# An antibody Fv against a DUF4387 protein

One arginine, on a strand of this DUF4387 domain-containing protein from Thermoprotei, meets both chains of the starting antibody. All structures and outcomes here are computed, and none has been confirmed by experiment.

Target sequence: MVKLYEVARVIRTKNAGPFKLTIDIFLNDVNSYMKLKSKLSKELIAKLYNIREELIEGIYFVDSVLGVKITIIKDVPSDDLRCTDVYGAQQHGPLIDLELD

Starting Fv: VH: QVQLVQSGGGLVQPGGSLRVSCAASGFTFTDNYMDWVRQAPGKGFEWVGRSKAKYAGYTTEYAASVRGRFTISRHTSEDLLYLELNTVKTEDTAVYFCARKYYGTENEIRFLSSNDIWGQGTMVTVSS VL: DIQMTQSPSSVSASVGDRVIITCRASQGINNMLAWYQQKPGRAPRLLIYDASTLQSGVPSRFSGRGSGTEFTLTINSLQPEDFATYYCQQYYSSSSTFGGGTKVEIK

Backbone model:
């Protein structure tokens, strides 16, 4: 049983304007990258973030750098007081302990 | 201010035990991986082990040279990191440093990083 | 374990000199290399991380370059406070390893 934080180098988040979140994941080895690539889907990400699947704009894999970019549309802008907790914690939190088995 | 203040250490006989402590302040201790690194007199550095952050269940990793003999733990409500040295050998004689792994910024988590904050070091001498 | 070979083991230099220190990894480590300065009886100080990024508060006369297996630390115009021992560290693997050190001494 292998968790994402055990095989990733870094997870980076960025707000793309008030209504989008991008998440970059860079892995350290090809095997872990391929496991992640085979496992990620819009359905899985929607479940992890407890959001509607239609809010997952895209999942983009860049094999040459073992990288993944996930773009999520937010229902509430990042600077809105109501934007406190659809993600419960840090914006990368739901991904940290994802199992890659 | 961000700092790590160490205590404990001293003289111990081969086969004995002692504990080194590291007190963290000025940052969120539970969010950071913490390393123990040692330096034998006149030598370079050897990584000893690690306590992972709260999100990783505070699980630990050890260098092969100390696995089974040393134990790393935390007292999280007091922001204390411990290294328990058991069944010590003369080759364990060193200055022991605790060090924070660079966590990243608020929009970035690094799981493989350098050590940006170090304690002052604690001398452990193993001799008969 | 990833072996880190550091050279030279020592260098004698004068204030104002340019000093170059080399670190070689036994396998590719991307840019996951740091440089530290240590003075006697003191904890090491992080100078450079990710091969070339200067840590906050470190003078710009320090610079790093390299990727893969070959890395250098350059001190441009050595100052009196730069006489110390310098170490590289890889953190590509969780079992982090350090170079053997380079002592920079006053000539």
């Amino acid at each position: 049983m292998v968790k994402l934080y055990e095989v990733a180098r870094v997870i980076r988040t960025k707000n793309a304007g008030p209504f989008k979140l991008t998440i970059d994941i860079f892995l350290n080895d090809v095997n872990s990258y391929m496991k992640l690539k085979s496992k990620l889907s819009k359905e899985l990400i929607a479940k992890l973030y407890n959001i509607r699947e239609e809010l997952i704009e895209g999942i983009y894999f860049v094999d040459s750098v073992l990288g993944v970019k996930i773009t999520i549309i937010k229902d509430v802008p990042s600077d809105d007081l109501r934007c406190t907790d659809v993600y419960g914690a840090q914006q990368h939190g739901p991904l940290i302990d994802l199992e890659l088995d | 201010q961000v700092q790590l203040v160490q205590s404990g250490g001293g003289l111990v006989q081969p086969g004995g035990s002692l504990r080194v402590s590291c007190a963290a302040s000025g940052f969120t201790f539970t969010d950071n991986y913490m390393d123990w690194v040692r330096q034998a007199p006149g030598k370079g550095f050897e990584w000893v082990g690690r306590s992972k952050a709260k999100y990783a269940g505070y699980t630990t990793e050890y260098a092969a040279s100390v696995r089974g003999r040393f134990t790393i733990s935390r007292h999280t409500s007091e922001d204390l990191l411990y290294l328990e040295l058991n069944t010590v050998k003369t080759e364990d004689t060193a200055v022991y440093f605790c060090a924070r792994k660079y966590y990243g910024t608020e929009n970035e988590i690094r799981f493989l990083s350098s050590n940006d904050i170090w304690g002052q070091g604690t001398m452990v001498t193993v001799s008969s | 374990d990833i072996q880190m070979t550091q050279s030279p083991s020592s260098v004698s230099a004068s204030v104002g000199d340019r000093v170059i220190i080399t670190c070689r990894a036994s396998q590719g480590i991307n840019n996951m290399l740091a440089w530290y300065q240590q003075k006697p009886g003191r904890a090491p100080r992080l100078l450079i991380y990710d091969a070339s990024t200067l840590q906050s508060g470190v003078p710009s006369r320090f610079s790093g370059r390299g990727s893969g297996t070959e890395f250098t630390l350059t001190i441009n115009s050595l100052q009196p406070e730069d006489f110390a021992t310098y170490y590289c560290q890889q953190y590509y693997s969780s079992s982090s390893t350090f170079g053997g050190g380079t002592k920079v001494e006053i000539k």

Numbering is sequential along each chain, and binder residues are marked VH or VL. That arginine is target Arg9. VH residues 107 to 112, in CDR-H3, run along the target strand from Arg9 to Thr13, while CDR-H2 meets the target's helical Tyr5 and Ile96. Each variant is built on the current lead, initially the starting Fv.

## VH Glu108 to Pro; VL Asn30 to Glu and Tyr92 to Ile

Are these substitutions likely to harm binding? Yes, likely severely. No reliable pose emerges. Proline cannot keep VH Glu108's salt bridge to target Arg12, and isoleucine lacks the hydroxyl of VL Tyr92, which hydrogen-bonds to target Asn28. Either could matter. VL Asn30 only grazes the target.

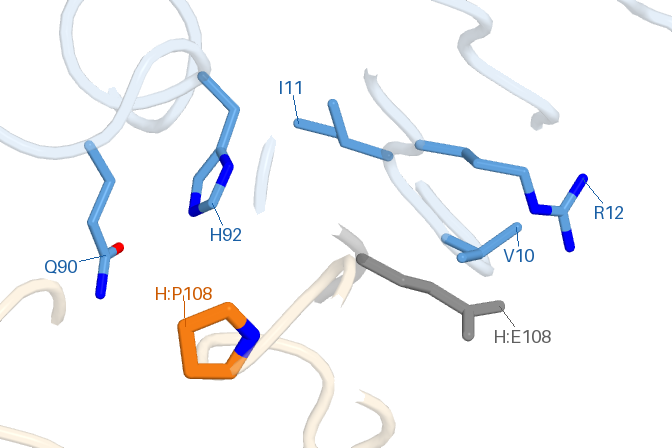
VH Glu108 to Pro, overlaid on the earlier pose near target Val10 and Arg12, with the old side chain gray, the new orange and the target blue. Dashes in these pictures mark polar contacts in a single prediction; the text follows the consensus of the predictions, so the two can differ.

## VH Tyr33 to Ile, Glu108 to Asp and Arg110 to Trp

In which direction does this trio push predicted binding? Sharply downward. The complex cannot be placed with confidence. Aspartate may be too short to bridge to target Arg12. Tryptophan removes a like charge near that arginine but may crowd target Val10. VH Tyr33 has only slight contact with target Tyr5.

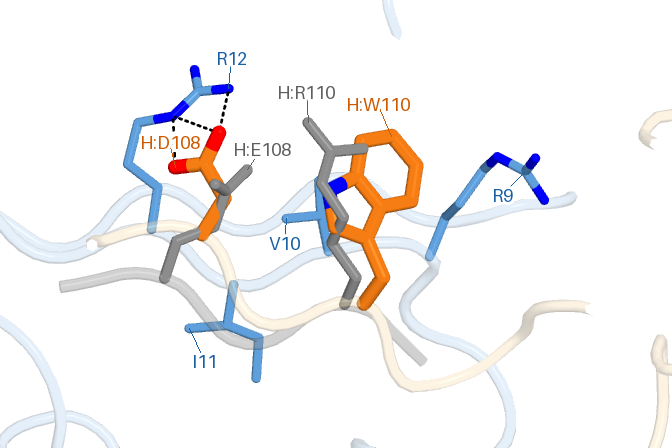
VH Arg110 to Trp and Glu108 to Asp, with target Val10 and Arg12.

## VH Tyr33 to Leu, Tyr55 to Met, Asn107 to Phe and Arg110 to Trp

Does this set disrupt association with the target? Yes, severe disruption is predicted. The pose becomes uncertain. Methionine replaces the ring resting on target Tyr5 and Ile96, while two large aromatics enter the stretch lining the target strand, where room may be limited.

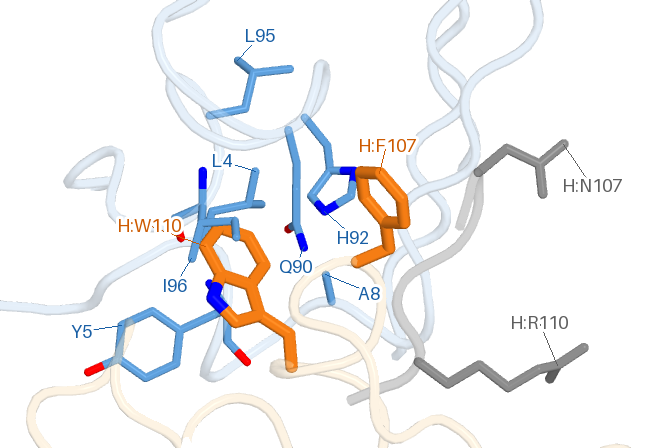
VH Asn107 to Phe and Arg110 to Trp, overlaid on the earlier pose with target Tyr5, His92 and Ile96.

## VH Ala56 to Ser and Leu112 to Asn

Where does this variant land relative to the current lead? Far below it in predicted binding. No dependable pose remains. VH Ala56 lies against target Tyr5, and VH Leu112 against target Arg9 and Asn28. Polar replacements plausibly suit these snug contacts less well.

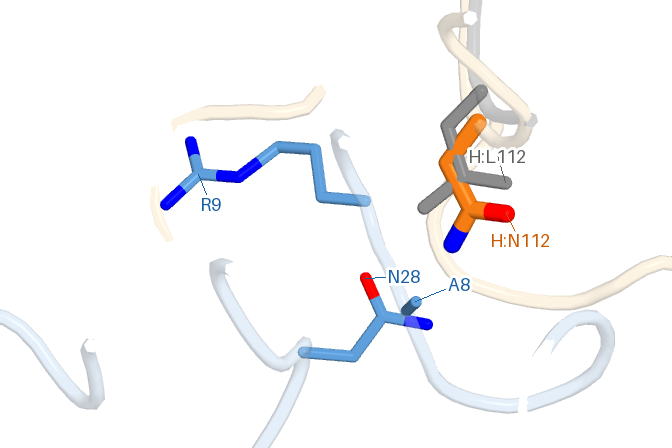
VH Leu112 to Asn, with target Arg9 and Asn28.

## VH Asn32 to Tyr, Lys101 to Val, Asn107 to Gly and Ile109 to Leu

Are these four substitutions likely to harm binding? No, they are likely beneficial, and all are carried forward. Glycine keeps the backbone hydrogen bonds to target Thr13. Leucine keeps the backbone bond to target Ile11 and contact with His92, and also reaches Ile96. That added nonpolar contact may help, though it is not tested alone. VH positions 32 and 101 make no lasting target contact.

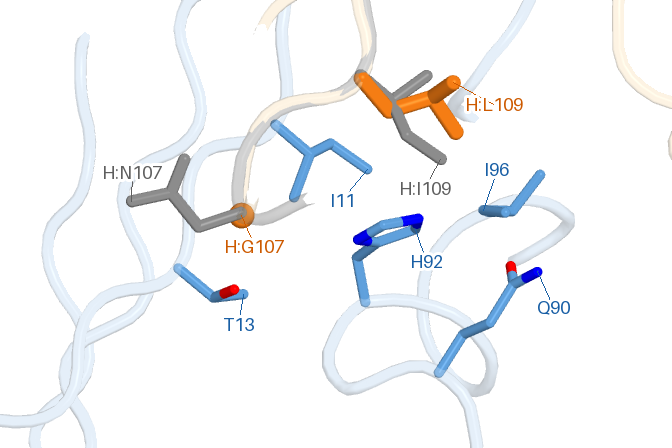
VH Ile109 to Leu and Asn107 to Gly, with target Ile11, Thr13, His92 and Ile96.

## VH Lys52 to Arg; VL Tyr92 to Phe

In which direction does this pair push predicted binding? It stays about level, so the current lead stands. Arginine settles against target Tyr5, which lysine only brushes, and VH Leu112 gains a backbone bond to target Arg9. However, VH Tyr55 loses its packing on target Tyr5, perhaps offsetting these gains. VL position 92 touches the target only lightly with either ring.

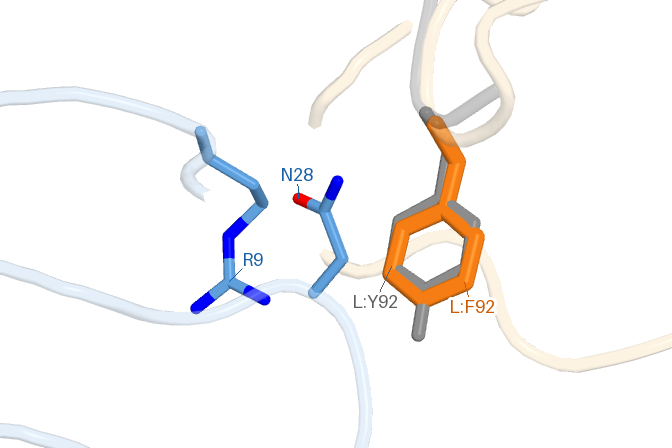
VL Tyr92 to Phe, with target Arg9 and Asn28.

## VH Val101 to Thr, Tyr103 to Asp and Leu112 to Lys; VL Met32 to Leu

Does this combination disrupt association? Yes, a large loss is predicted. No convincing pose is found. VH Leu112 and VL Met32 both lean on target Arg9, where lysine may be repelled and branched leucine may fit differently. The other two positions have no regular target contact.

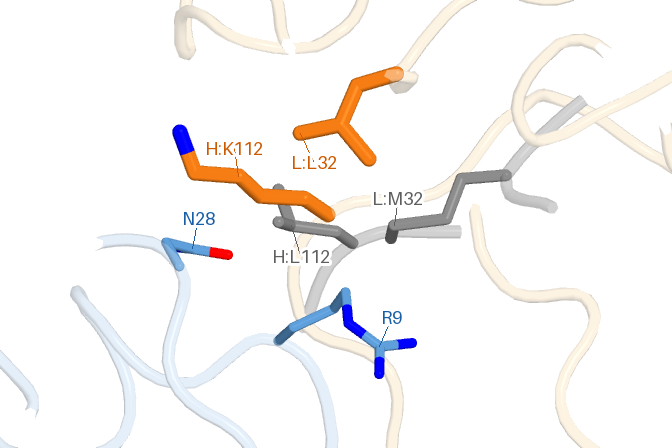
VH Leu112 to Lys and VL Met32 to Leu, with target Arg9 and Asn28.

## VH Lys52 to Arg, Tyr55 to Phe and Leu112 to Ile

Where does this variant land relative to the current lead? Above it in predicted binding, so it becomes the lead. Arginine again packs on target Tyr5, and this time VH position 55 keeps both target Tyr5 and Ile96, suggesting that its hydroxyl is dispensable. Isoleucine preserves contact with target Arg9. New backbone hydrogen bonds link VH Ala56 to target Tyr5 and VL Tyr92 to target Arg9. No single substitution can claim the gain.

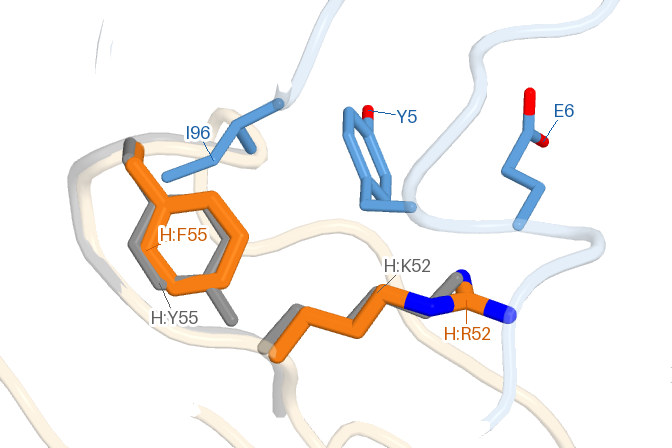
VH Tyr55 to Phe and Lys52 to Arg, with target Tyr5, Glu6 and Ile96.

## VH Tyr33 to Asn, Gly107 to Asn and Leu109 to Asn; VL Tyr91 to Phe

Is this set likely to harm binding? Yes, likely greatly. The pose is unresolved. Asparagine already bonds to target Thr13 from VH position 107 in the starting Fv, so suspicion falls more on VH position 109, where an amide replaces nonpolar packing against target His92 and Ile96. Both tyrosines are peripheral.

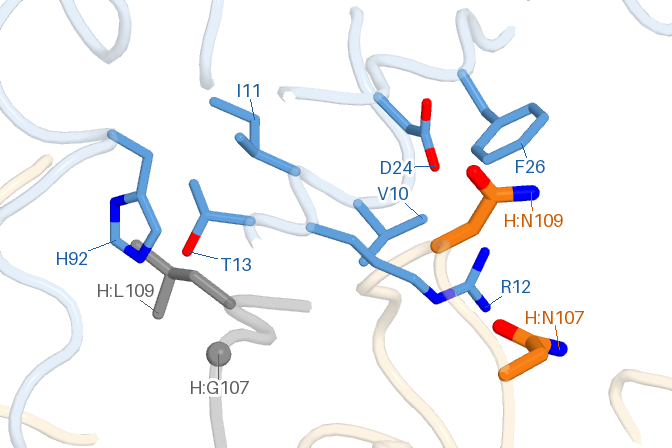
VH Leu109 to Asn and Gly107 to Asn, overlaid on the earlier pose with target Ile11, Thr13 and His92.

## VH Phe55 to Met, Tyr103 to Phe and Phe111 to Tyr; VL Tyr91 to Glu

In which direction do these changes push predicted binding? Steeply downward. The Fv docks elsewhere, with VH Met55 on target Pro77, VH Phe103 on target Val76 and VH Tyr111 bonded to target Asn50. VL Glu91 finds no steady partner. In the lead, VH Phe111 nestles against target Tyr5 and Ala8 through Ile11, a pocket that may not accept an extra hydroxyl.

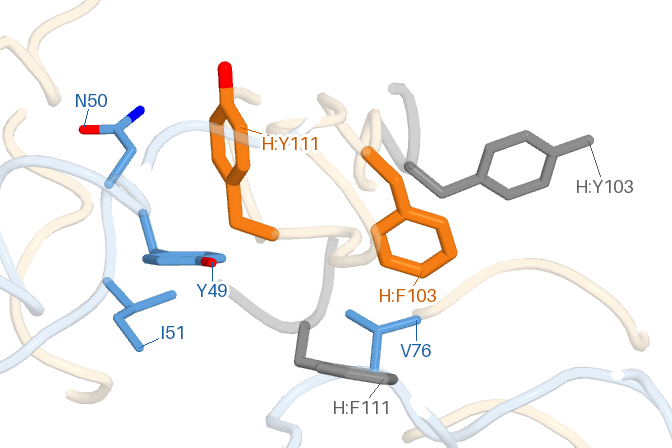
VH Phe111 to Tyr and Tyr103 to Phe, with the old binder overlaid on the new pose near target Asn50 and Val76.

## VH Phe27 to Asp, Tyr103 to Glu and Ile112 to Pro

Does this trio disrupt association? Yes, it is predicted to suffer badly. No trustworthy pose forms. Proline, which lacks a backbone NH, may distort the loop where VH Ile112 meets target Arg9. The two acids replace rings without steady target contacts, so any effect of theirs may be indirect.

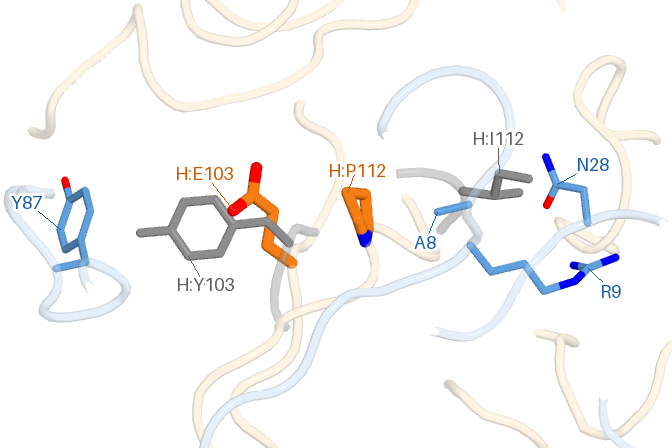
VH Ile112 to Pro and Tyr103 to Glu, overlaid on the earlier pose with target Arg9, Asn28 and Tyr87.

## VH Thr28 to Met and Asp31 to Met; VL Met32 to Asp

Where does this variant land relative to the current lead? Far below it in predicted binding. Aspartate forms a salt bridge with target Arg9, but methionine's packing there goes, as does VH Ala56's bond to target Tyr5. Neither new methionine engages the target. An exposed ion pair may be a poor trade for close packing.

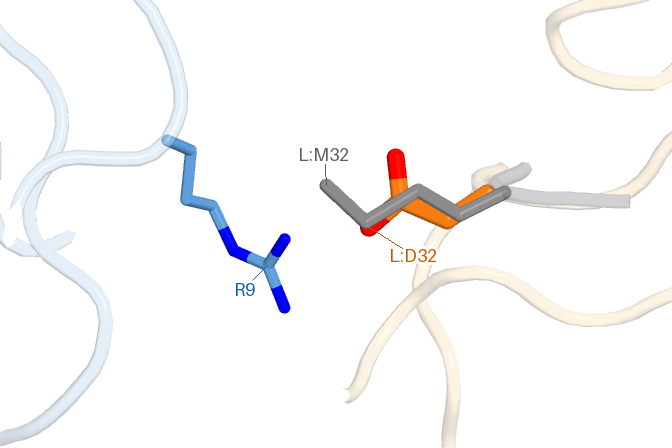
VL Met32 to Asp, with target Arg9.

## VH Phe55 to Thr, Leu109 to Ala and Phe111 to Val

Are these substitutions likely to harm binding? Yes, likely heavily. The Fv has no secure placement. All three shrink side chains covering the patch around target Tyr5, His92 and Ile96, probably leaving it underfilled.

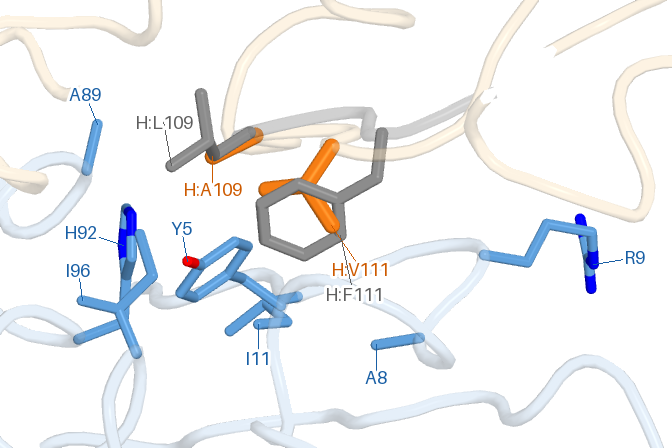
VH Phe111 to Val and Leu109 to Ala, with target Tyr5, Ile11, His92 and Ile96.

## VH Thr28 to Trp and Arg52 to Leu; VL Tyr92 to Pro

In which direction does this set push predicted binding? Strongly downward. The docking is uncertain. Leucine may not reach target Tyr5 as arginine does, and proline could upset VL Tyr92's packing and backbone bond at target Arg9. VH Thr28 has no steady contact to lose.

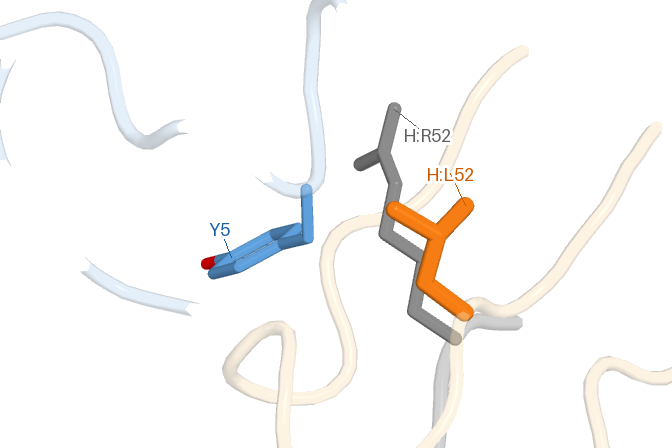
VH Arg52 to Leu, overlaid on the earlier pose with target Tyr5.

## VH Phe27 to Leu, Thr59 to Ser and Phe111 to Pro

Does this combination disrupt association? Yes, drastic disruption is predicted. No credible pose appears. Proline is the likeliest cause, since it removes both VH Phe111's ring and the backbone NH available for pairing with target Arg9. The other positions have little or no target contact.

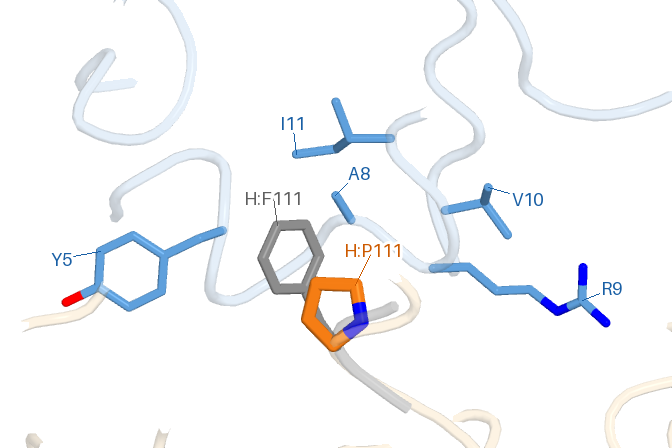
VH Phe111 to Pro, with target Tyr5 and Ala8 through Ile11.

## VL Met32 to Lys and Tyr92 to Phe

Where does this variant land relative to the current lead? Far below it in predicted binding. The pose shifts, both VL positions leave target Arg9, and VH Ala56 loses its bond to target Tyr5. VL Phe92 merely skims target Pro77. Since phenylalanine appears in an earlier neutral variant, lysine's positive charge beside the arginine is the stronger suspect.

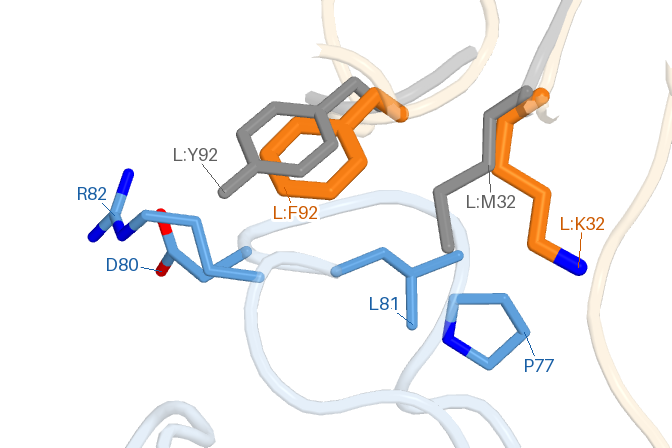
VL Tyr92 to Phe and Met32 to Lys, with the old binder overlaid on the new pose near target Pro77 and Arg82.

## VH Tyr103 to Lys; VL Tyr92 to Phe

Is this pair likely to harm binding? No, it is likely beneficial, and both substitutions are kept. Phenylalanine retains tyrosine's packing and backbone bond at target Arg9, while VH position 103 makes no steady target contact before or after. The contacts do not explain the gain.

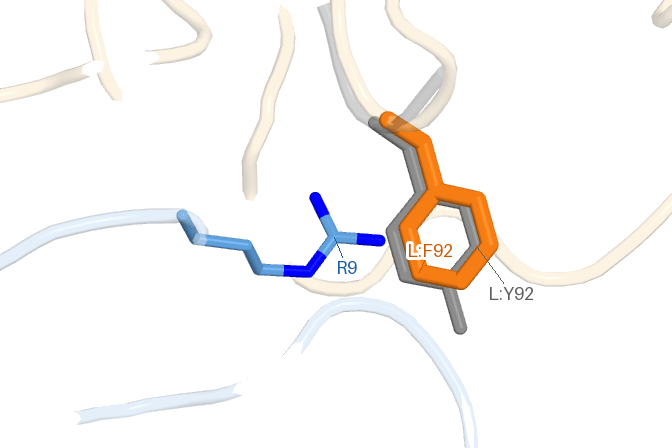
VL Tyr92 to Phe, with target Arg9.

## VH Thr59 to Ile, Gly107 to Leu and Ile112 to Gly

In which direction does this trio push predicted binding? Far downward. The pose cannot be pinned down. VH Gly107 and Ile112 hold the ends of the paired strand through backbone bonds to target Thr13 and Arg9. Leucine may crowd one end and glycine loosen the other. VH Thr59 only grazes target Tyr5.

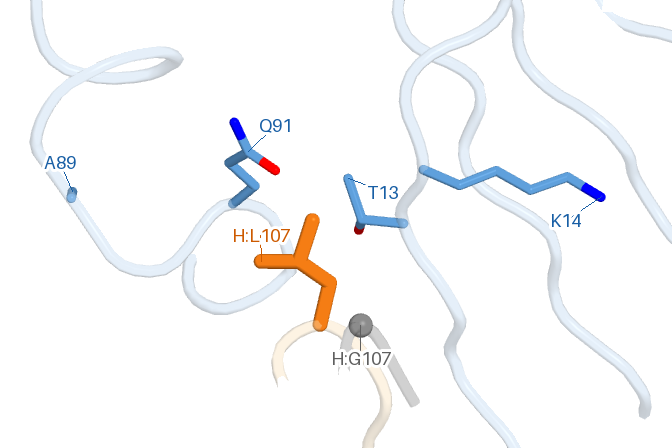
VH Gly107 to Leu, with target Thr13, Lys14 and Ala89.

## What this target wants

The best design carries VH Tyr32, Arg52, Phe55, Val101, Lys103, Gly107, Leu109 and Ile112, plus VL Phe92. Its modelled interface is confident, and its predicted binding far exceeds that of the starting Fv.

Final Fv: VH: QVQLVQSGGGLVQPGGSLRVSCAASGFTFTDYYMDWVRQAPGKGFEWVGRSRAKFAGYTTEYAASVRGRFTISRHTSEDLLYLELNTVKTEDTAVYFCARVYKGTEGELRFISSNDIWGQGTMVTVSS VL: DIQMTQSPSSVSASVGDRVIITCRASQGINNMLAWYQQKPGRAPRLLIYDASTLQSGVPSRFSGRGSGTEFTLTINSLQPEDFATYYCQQYFSSSSTFGGGTKVEIK

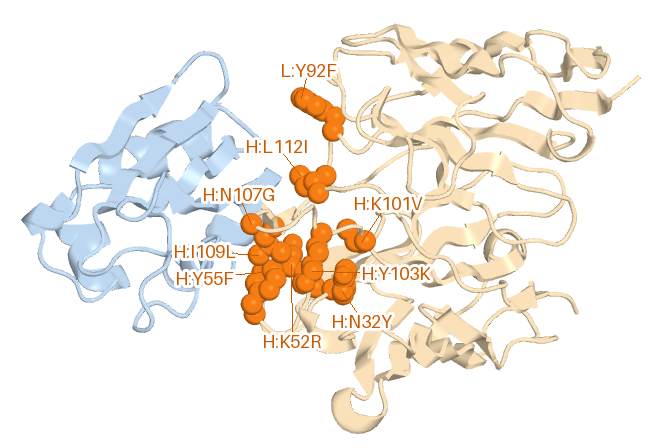
The whole final complex, with the target pale blue, the binder pale orange and side chains that differ from the start as orange spheres.

The predictions favor a CDR-H3 that pairs its backbone with target Arg9, Ile11 and Thr13. Along it, they favor glycine at VH 107, glutamate at VH 108 opposite target Arg12, leucine at VH 109 against target His92 and Ile96, phenylalanine in the pocket at VH 111, and isoleucine or leucine at VH 112. Target Tyr5 is best covered by VH Arg52, Phe55 and Ala56, and target Arg9 by VL Met32 and an aromatic ring at VL 92.

Because substitutions come in groups, the cautions are inferences. The predictions disfavor proline or added bulk along the paired strand, smaller or more polar residues on the nonpolar patch, and either charge in place of the methionine beside target Arg9.